The chemical problem at this site on the polymerase beta nucleotidyltransferase domain-containing protein from Bacteroidales was one of mixed company. Acidic, basic and oily side chains lay close together across helices, strands and loops, and a nanobody had to accommodate them all. The structures and binding effects described here came from computer modelling, not from experiments.

Target sequence: MYGLSDTVITDICSVFRSFPNIDKVLIFGSRAKGTYSEGSDIDLAAVGENITFNQLMDINIQIEDLGLLYKVDVVDYNKNVGTPIGEHIDRVGLLFYEKQ

Starting nanobody: QVQLQESGGGLVQAGGSLRLSCAASGHSISLYVMGWFRQAPGKEREFVGAIGLSGIVTSYADSVKDRFTISRDNAKNTVYLEMNNLKPEDTAVYYCAASKYLGVDNRPPERYAYWGQGTQVTVSS

Co-folded model of the target and the binder:
């Protein structure tokens, strides 16, 4: 799914599960559009309340610790509303993770 | 489960305006892309428009562009369809729908998981 193995998806989702203020995560960029190559980044937008800079840093550290062969970029959806990235997410974003 | 109920339909003369409401219950719509569809007798259900999570990004069918406006009020758990300059061709049952999987550019009704019962709009000439 999105050119990613079930294991990669499951491992990334397990990181988000430890942050109960994240309601869902959307995938966007080339993997959502179907224009990705094998090594394309994984572009994610977290949707939730009061996502802090420290939480995003912690998420990035935990994902890096998974040892994946992909660069994973996680942004705060609410902080990008009304920007070009936010418009892109709204047009093509796909569900990657949903809490519970 | 999201439960959706449309209201505001009725009979209107050509050139007139109507505002449809879609009240949601069970869950907040703040995490859903919300869409409007319509079905005329003997025709397939067709896409009218959709509004993204932010309420800023919208998508409209060409036949209604510049005449119809979708908005959402997450505090009231409600989506609106404001219809202006109505034409007899707009006569249909109008349905509200919700999707948690796709952005506004994905229009097929199969992409929407939750549906309202519909409200009749009749435009007389």
């Amino acid at each position: 799914m999105y050119g990613l193995s079930d294991t990669v998806i499951t491992d990334i989702c397990s990181v988000f599960r430890s942050f109960p203020n994240i309601d869902k995560v959307l995938i966007f960029g080339s993997r959502a559009k179907g224009t990705y190559s094998e090594g394309s980044d994984i572009d994610l937008a977290a949707v939730g309340e009061n996502i802090t800079f420290n939480q995003l840093m912690d998420i990035n550290i935990q994902i890096e610790d998974l040892g994946l062969l992909y660069k994973v970029d996680v942004v705060d959806y609410n902080k990008n509303v009304g920007t070009p990235i936010g418009e892109h997410i709204d047009r093509v974003g796909l569900l990657f993770y949903e809490k519970q | 489960q999201v439960q959706l109920q449309e209201s505001g339909g009725g009979l209107v003369q050509a050139g007139g305006s109507l505002r449809l409401s879609c009240a949601a219950s069970g869950h907040s719509i703040s995490l859903y892309v919300m869409g409007w569809f319509r079905q005329a007798p003997g025709k397939e259900r067709e896409f009218v428009g959709a509004i993204g999570l932010s309420g800023i990004v919208t998508s409209y069918a060409d036949s209604v562009k510049d005449r119809f406006t979708i908005s959402r009020d997450n505090a009231k758990n409600t989506v609106y369809l404001e219809m202006n300059n109505l034409k007899p061709e707009d006569t249909a049952v109008y349905y509200c729908a919700a999707s948690k999987y796709l952005g506004v550019d994905n229009r097929p009704p199969e992409r929407y998981a939750y549906w309202g019962q519909g409200t009749q709009v009749t435009v007389s000439s």

Numbering runs sequentially along each chain, without an antibody scheme. Each mutant was compared with the parent sequence, the best design up to that point. Mutated residues belong to the nanobody, and their contact partners to the target.

## Tyr101 in CDR3

The first mutant changed tyrosine 101 to glutamate. The tyrosine had only grazed Leu95 on a target strand. The mutation was predicted to be advantageous and entered the parent sequence. Glu101 packed against Leu95, perhaps because its flexible stem settled there more easily than a rigid ring.

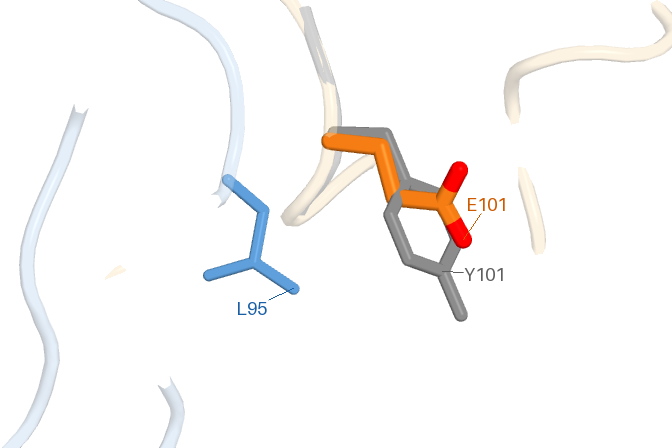
Tyrosine 101 to glutamate near Leu95, with the old side chain gray, the new one orange and target residues blue. Only one of the repeated predictions is pictured each time, with dashes for its possible hydrogen bonds; the description keeps to bonds found in a majority of the models.

## Gly103 in CDR3

Next came glycine 103 to leucine, where the glycine had formed a backbone hydrogen bond with the backbone of Gly93. This was predicted to be severely damaging, and no reliable binding pose emerged. Such a close approach of two main chains may leave no room for a side chain.

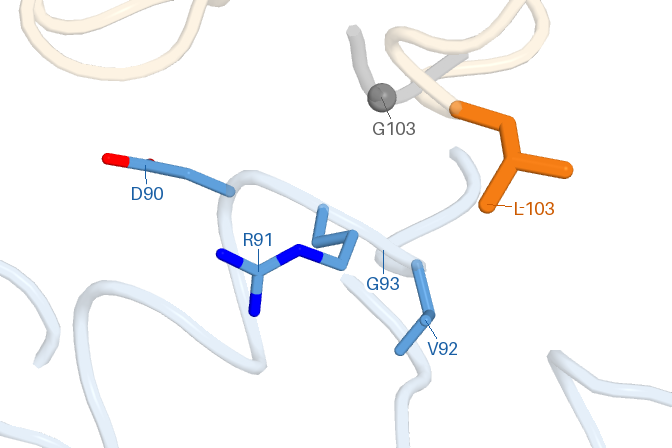
Glycine 103 to leucine beside target residues Asp90 through Gly93.

## Leu102 in CDR3

Changing leucine 102 to threonine altered a residue that only brushed Gly93 and Leu94. The prediction was advantageous, and the parent sequence took on Thr102. Its contacts were equally faint and did not explain the gain, though a small polar residue may suit a poorly buried position.

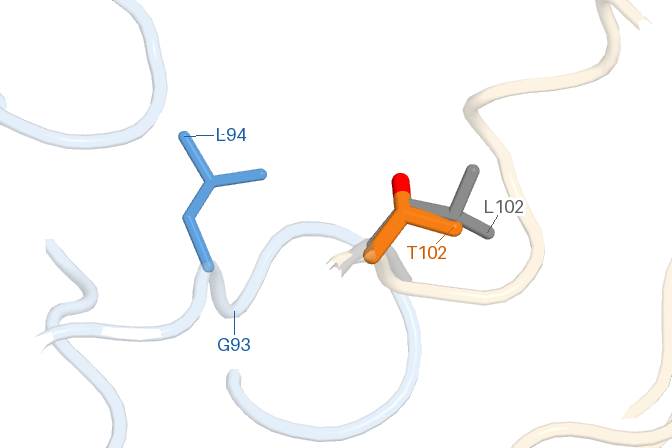
Leucine 102 to threonine near Gly93 and Leu94.

## Glu101 and Val104

This mutant combined glutamate 101 to tyrosine with valine 104 to proline. Glu101 now lay lightly against Gly93, Leu94 and Leu95, while Val104 packed on Arg91 and bonded backbone to backbone with Asp90 and Arg91. The pair was predicted to be highly damaging, leaving no dependable pose. Proline was the likelier cause, since it cannot donate a backbone hydrogen bond and Tyr101 had allowed a pose earlier.

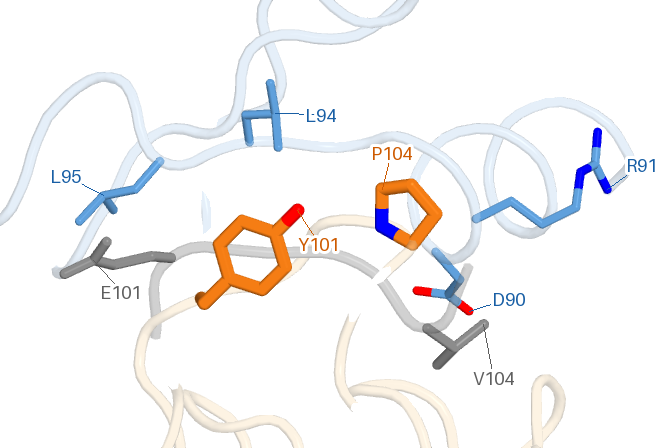
Glutamate 101 to tyrosine and valine 104 to proline, with Asp90, Arg91, Leu94 and Leu95.

## Leu31 and Thr58

Leucine 31 to isoleucine in CDR1 accompanied threonine 58 to aspartate in CDR2. Leu31 had rested on Asp23 and made a backbone hydrogen bond to Lys24, and Thr58 had made one to Arg91. Together they were predicted to be very damaging, with no convincing complex. New branching at 31 or new charge at 58 could have been responsible.

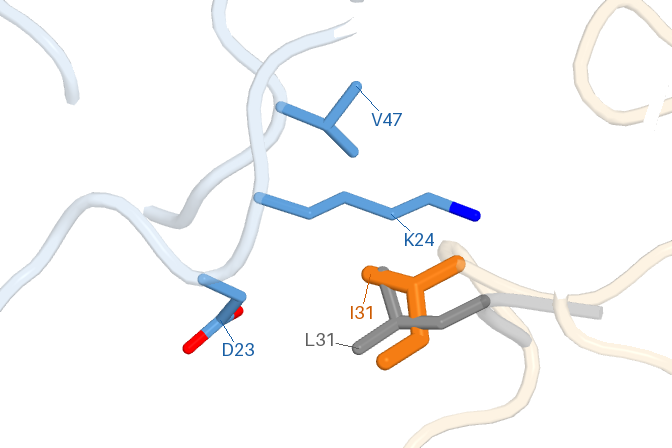
Leucine 31 to isoleucine near Asp23, Lys24 and Val47.

## A ring at 31

Leucine 31 to phenylalanine placed a ring where leucine met Asp23 and Lys24. It was predicted to be damaging. Phe31 kept both contacts, but the nanobody's Lys100 lost its backbone hydrogen bond to Lys24, suggesting that the ring disturbed neighbouring CDR3.

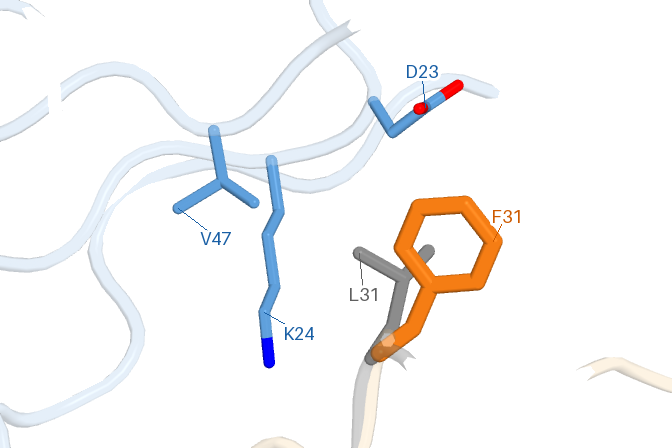
Leucine 31 to phenylalanine beside Asp23, Lys24 and Val47.

## Ser54 and Ile56

In CDR2, serine 54 to leucine came with isoleucine 56 to leucine. Ser54 had packed on Val81 and hydrogen bonded to Asp90 and, through backbone, to Tyr77; Ile56 merely skimmed Val81 and Gly82. The combination was predicted to be strongly damaging. Leu56 stayed peripheral, while Leu54 packed on Tyr77 and Val81 without the hydrogen bonds, and the nanobody's Lys100 let go of Lys24. Oily contact probably could not replace serine's polar bonds, although neither mutation was tested alone.

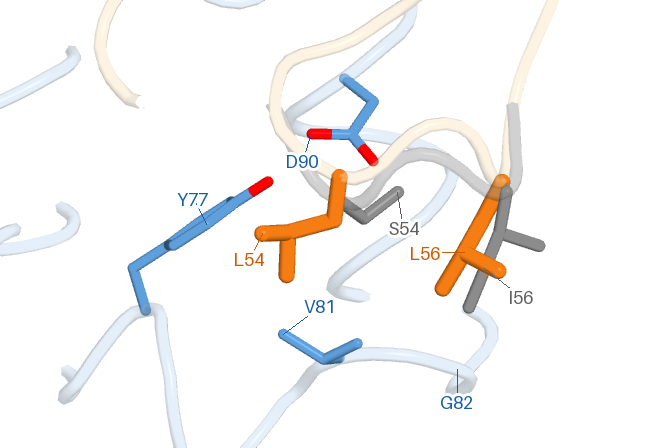
Serine 54 to leucine and isoleucine 56 to leucine, with Tyr77, Val81, Gly82 and Asp90.

## An amide at 105

Aspartate 105 to asparagine neutralised a CDR3 residue that held the helical Arg91 through packing, a backbone-to-backbone hydrogen bond and a salt bridge. The predicted effect was severely damaging. Asn105 kept the packing and backbone bond, but the salt bridge vanished, as did the bond from the nanobody's Thr58 to Arg91. The charge probably helped position the arginine for other partners.

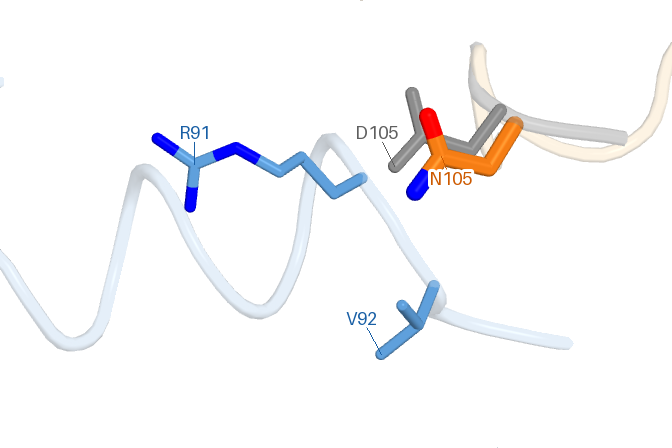
Aspartate 105 to asparagine beside Arg91 and Val92.

## Leu53 in CDR2

Leucine 53 to tyrosine enlarged a side chain that had packed on Tyr77. Modelling predicted it to be highly damaging. Tyr53 instead reached Leu26 and hydrogen bonded to the Gly93 backbone, while the nanobody lost Leu31's packing on Asp23 and Lys100's bond to Lys24. The ring seemed to gain its contacts at the other loops' expense.

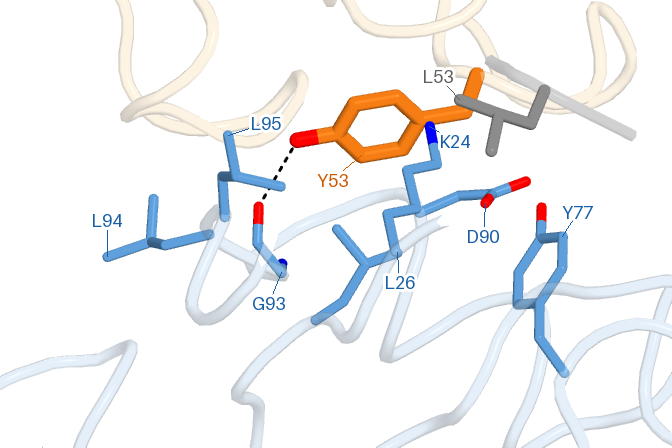
Leucine 53 to tyrosine among residues including Lys24, Leu26, Tyr77 and Gly93.

## Ser30 and Lys100

Serine 30 to arginine was paired with lysine 100 to asparagine. Ser30 had no lasting partner, whereas Lys100 made a backbone hydrogen bond to Lys24, packed on Glu98 and formed a salt bridge with it. This mutant was predicted to be advantageous and became the parent sequence. Arg30 formed a salt bridge with Asp23, and Asn100 kept only the Lys24 bond. The new ion pair may have outweighed the old, or removing positive charge near Lys24 may have helped; the two effects were not separated.

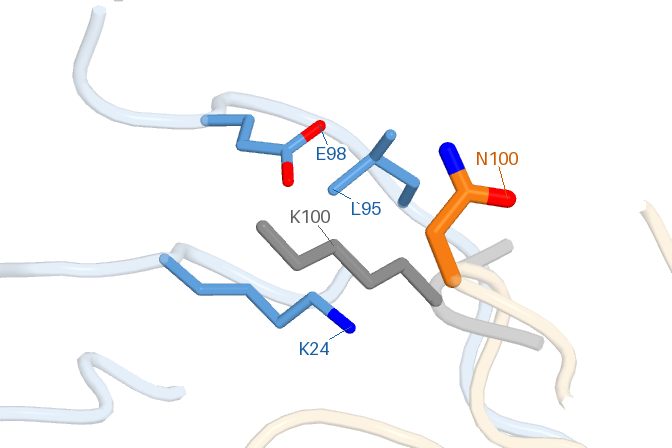
Lysine 100 to asparagine near Lys24, Leu95 and Glu98.

## A longer acid at 105

Aspartate 105 to glutamate added one carbon to the side chain paired with Arg91. It was predicted to be very damaging. Glu105 retained aspartate's contacts, salt bridge included, yet the nanobody's Val57 and Thr58 both lost hold of Arg91. Apparently length mattered as well as charge.

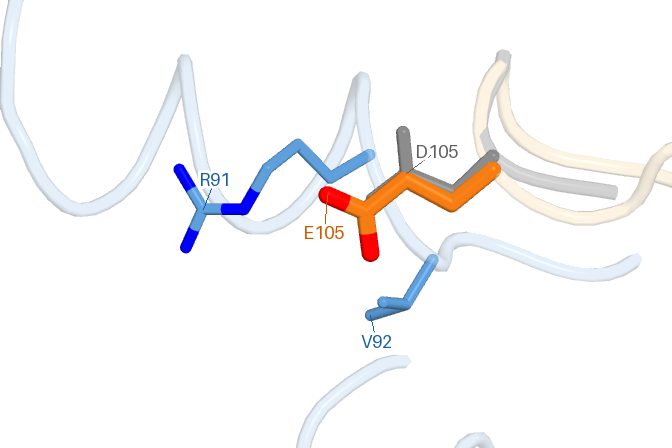
Aspartate 105 to glutamate beside Arg91 and Val92.

## Leu31 and Ile56

Leucine 31 to tyrosine, at the contact with Asp23 and Lys24, joined isoleucine 56 to tyrosine, on the fringe of Val81 and Gly82. The two were predicted to be strongly damaging. Tyr31 added a hydrogen bond to Asp23 and packing on Lys24 and Val47, and Tyr56 packed on Val81. These richer contacts did not account for the decline.

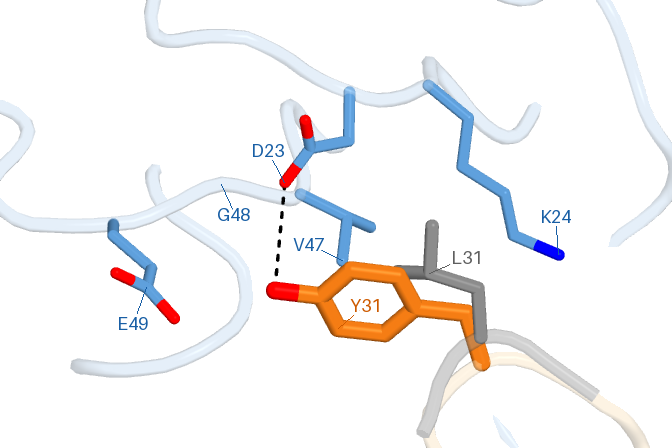
Leucine 31 to tyrosine among Asp23, Lys24, Val47, Gly48 and Glu49.

## Leu53 and Ser54

This mutant carried leucine 53 to aspartate and serine 54 to glycine. Leu53 now packed on Val47 and Tyr77, and Ser54 engaged Tyr77, Val81 and Asp90. The result was predicted to be severely damaging, with no trustworthy pose. Placing a charge against a hydrophobic patch and removing the hydroxyl near Asp90 were both plausible causes.

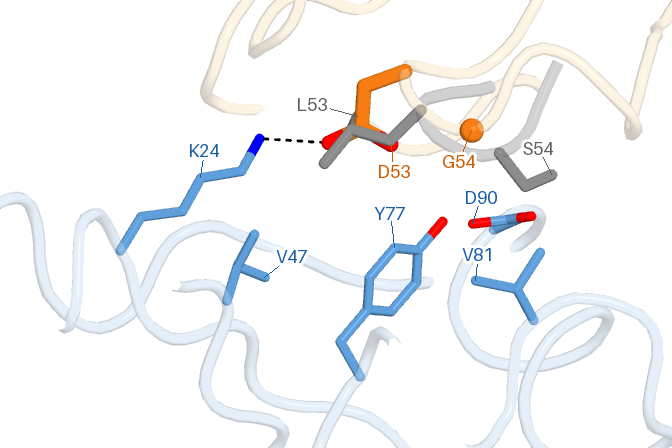
Leucine 53 to aspartate and serine 54 to glycine, with Lys24, Val47, Tyr77, Val81 and Asp90.

## Arg30 and Thr58

Arginine 30 to tyrosine and threonine 58 to leucine replaced the salt bridge partner of Asp23 and a residue bonded through backbone to Arg91. The prediction was highly damaging, and the model could not place the nanobody with confidence. Losing the ion pair may have contributed, but both mutants that altered Thr58 had lacked a reliable pose, casting suspicion there too.

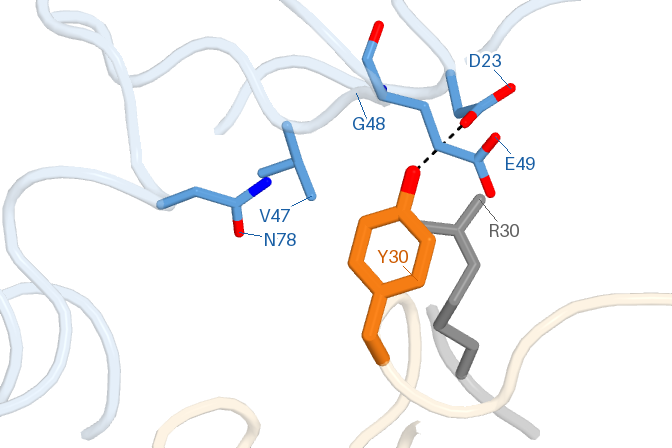
Arginine 30 to tyrosine near Asp23, Val47, Gly48, Glu49 and Asn78.

## Leu31 and Leu53

Leucine 31 to tryptophan and leucine 53 to tyrosine introduced rings where the leucines met Asp23 and Lys24, and Val47 and Tyr77, respectively. This was predicted to be damaging. Trp31 hydrogen bonded to Asp23 and spread onto Val47, Gly48 and Tyr77, while Tyr53 added Leu26 packing and a hydrogen bond to Lys24. However, the nanobody lost Arg30's salt bridge and Ser54's hydrogen bonds, suggesting that bulk had displaced useful polar contacts.

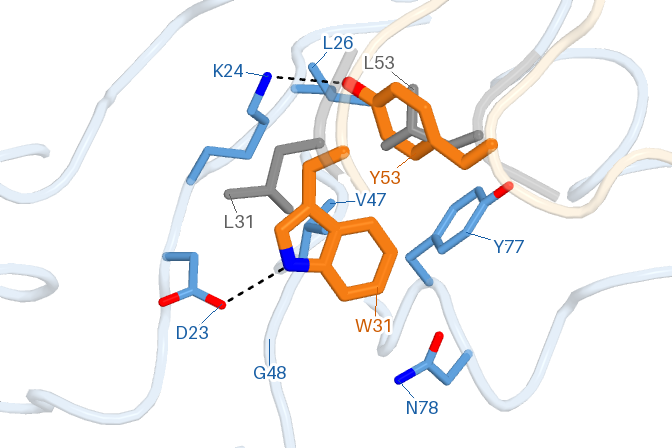
Leucine 31 to tryptophan and leucine 53 to tyrosine among residues including Asp23, Lys24, Leu26, Val47 and Tyr77.

## A ring at 105

Aspartate 105 to tyrosine exchanged the acid gripping Arg91 for an aromatic group. It was predicted to be very damaging. Tyr105 only packed on the arginine, and the nanobody's Thr58 and Val104 lost their contacts with it. As with asparagine and glutamate, the surrounding network seemed to need a short acid.

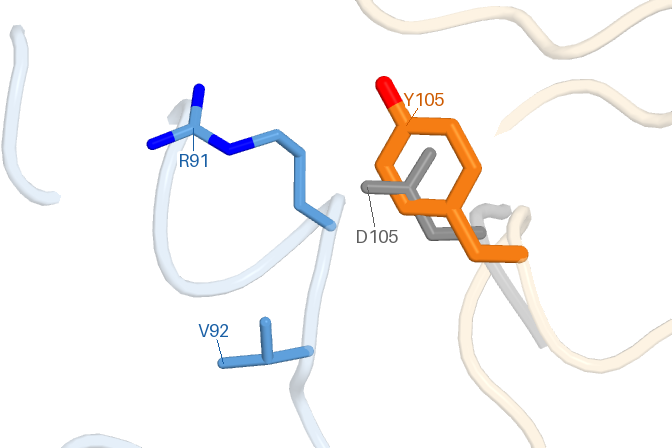
Aspartate 105 to tyrosine beside Arg91 and Val92.

## A charge at 31

Leucine 31 to lysine brought positive charge to the contact with Asp23 and Lys24. The mutation was predicted to be strongly damaging. Lys31 kept the backbone bond and formed a salt bridge with Glu98, but no longer packed on Asp23. Leucine's compact, uncharged shape probably fitted better beside the positive Lys24.

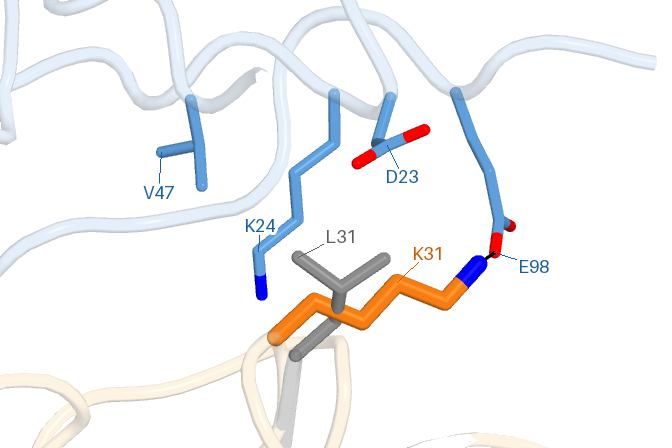
Leucine 31 to lysine among Asp23, Lys24, Val47 and Glu98.

## Thr102 in CDR3

Threonine 102 to leucine restored the original residue where threonine lightly touched Gly93 and Leu94. The reversal was predicted to be damaging. Leu102 made the same faint contacts, and the nanobody's Arg30 gained packing on Glu49. The preference for threonine therefore held in a second background, still unexplained by contacts.

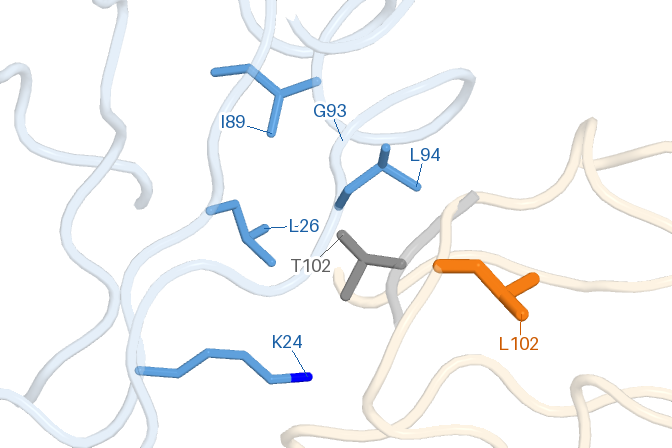
Threonine 102 to leucine near Lys24, Leu26, Ile89, Gly93 and Leu94.

## The resulting design

The best design carried serine 30 to arginine, lysine 100 to asparagine, tyrosine 101 to glutamate and leucine 102 to threonine. It was predicted to be far better than the start, with a confidently modelled interface.

Final nanobody: QVQLQESGGGLVQAGGSLRLSCAASGHSIRLYVMGWFRQAPGKEREFVGAIGLSGIVTSYADSVKDRFTISRDNAKNTVYLEMNNLKPEDTAVYYCAASNETGVDNRPPERYAYWGQGTQVTVSS

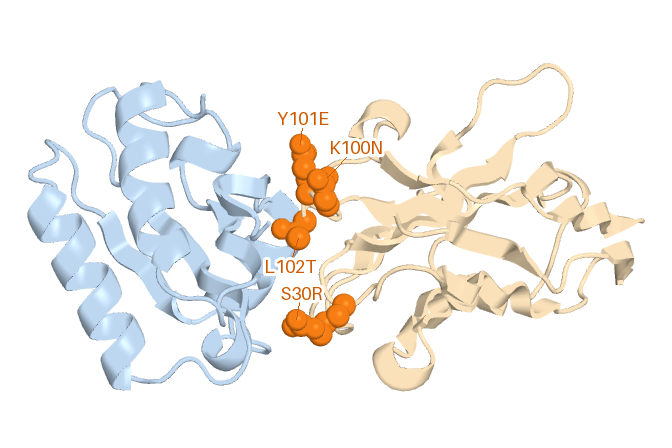
The final complex, with the target pale blue, the nanobody pale orange and the mutated side chains as orange spheres.

The predictions favored a binder organised around the target's Arg91, held by the nanobody's Val57, Thr58, Val104 and a short acid, Asp105. They favored glycine at 103 and valine at 104 for backbone pairing with the target's Asp90, Arg91 and Gly93. Medium-sized leucines suited 31 and 53, facing Asp23 and the Val47 and Tyr77 patch, as did a small hydroxyl at 54 facing Asp90. Nearby, the models preferred Glu101, Thr102 and, as a pair, Arg30 opposite Asp23 with Asn100 by Lys24.

The changes to avoid, on these predictions, were rings at 31 or 53, lysine at 31, bulk at 103, and a longer or uncharged residue at 105. Extra contacts offered no predicted benefit when they disrupted the existing hydrogen bond network.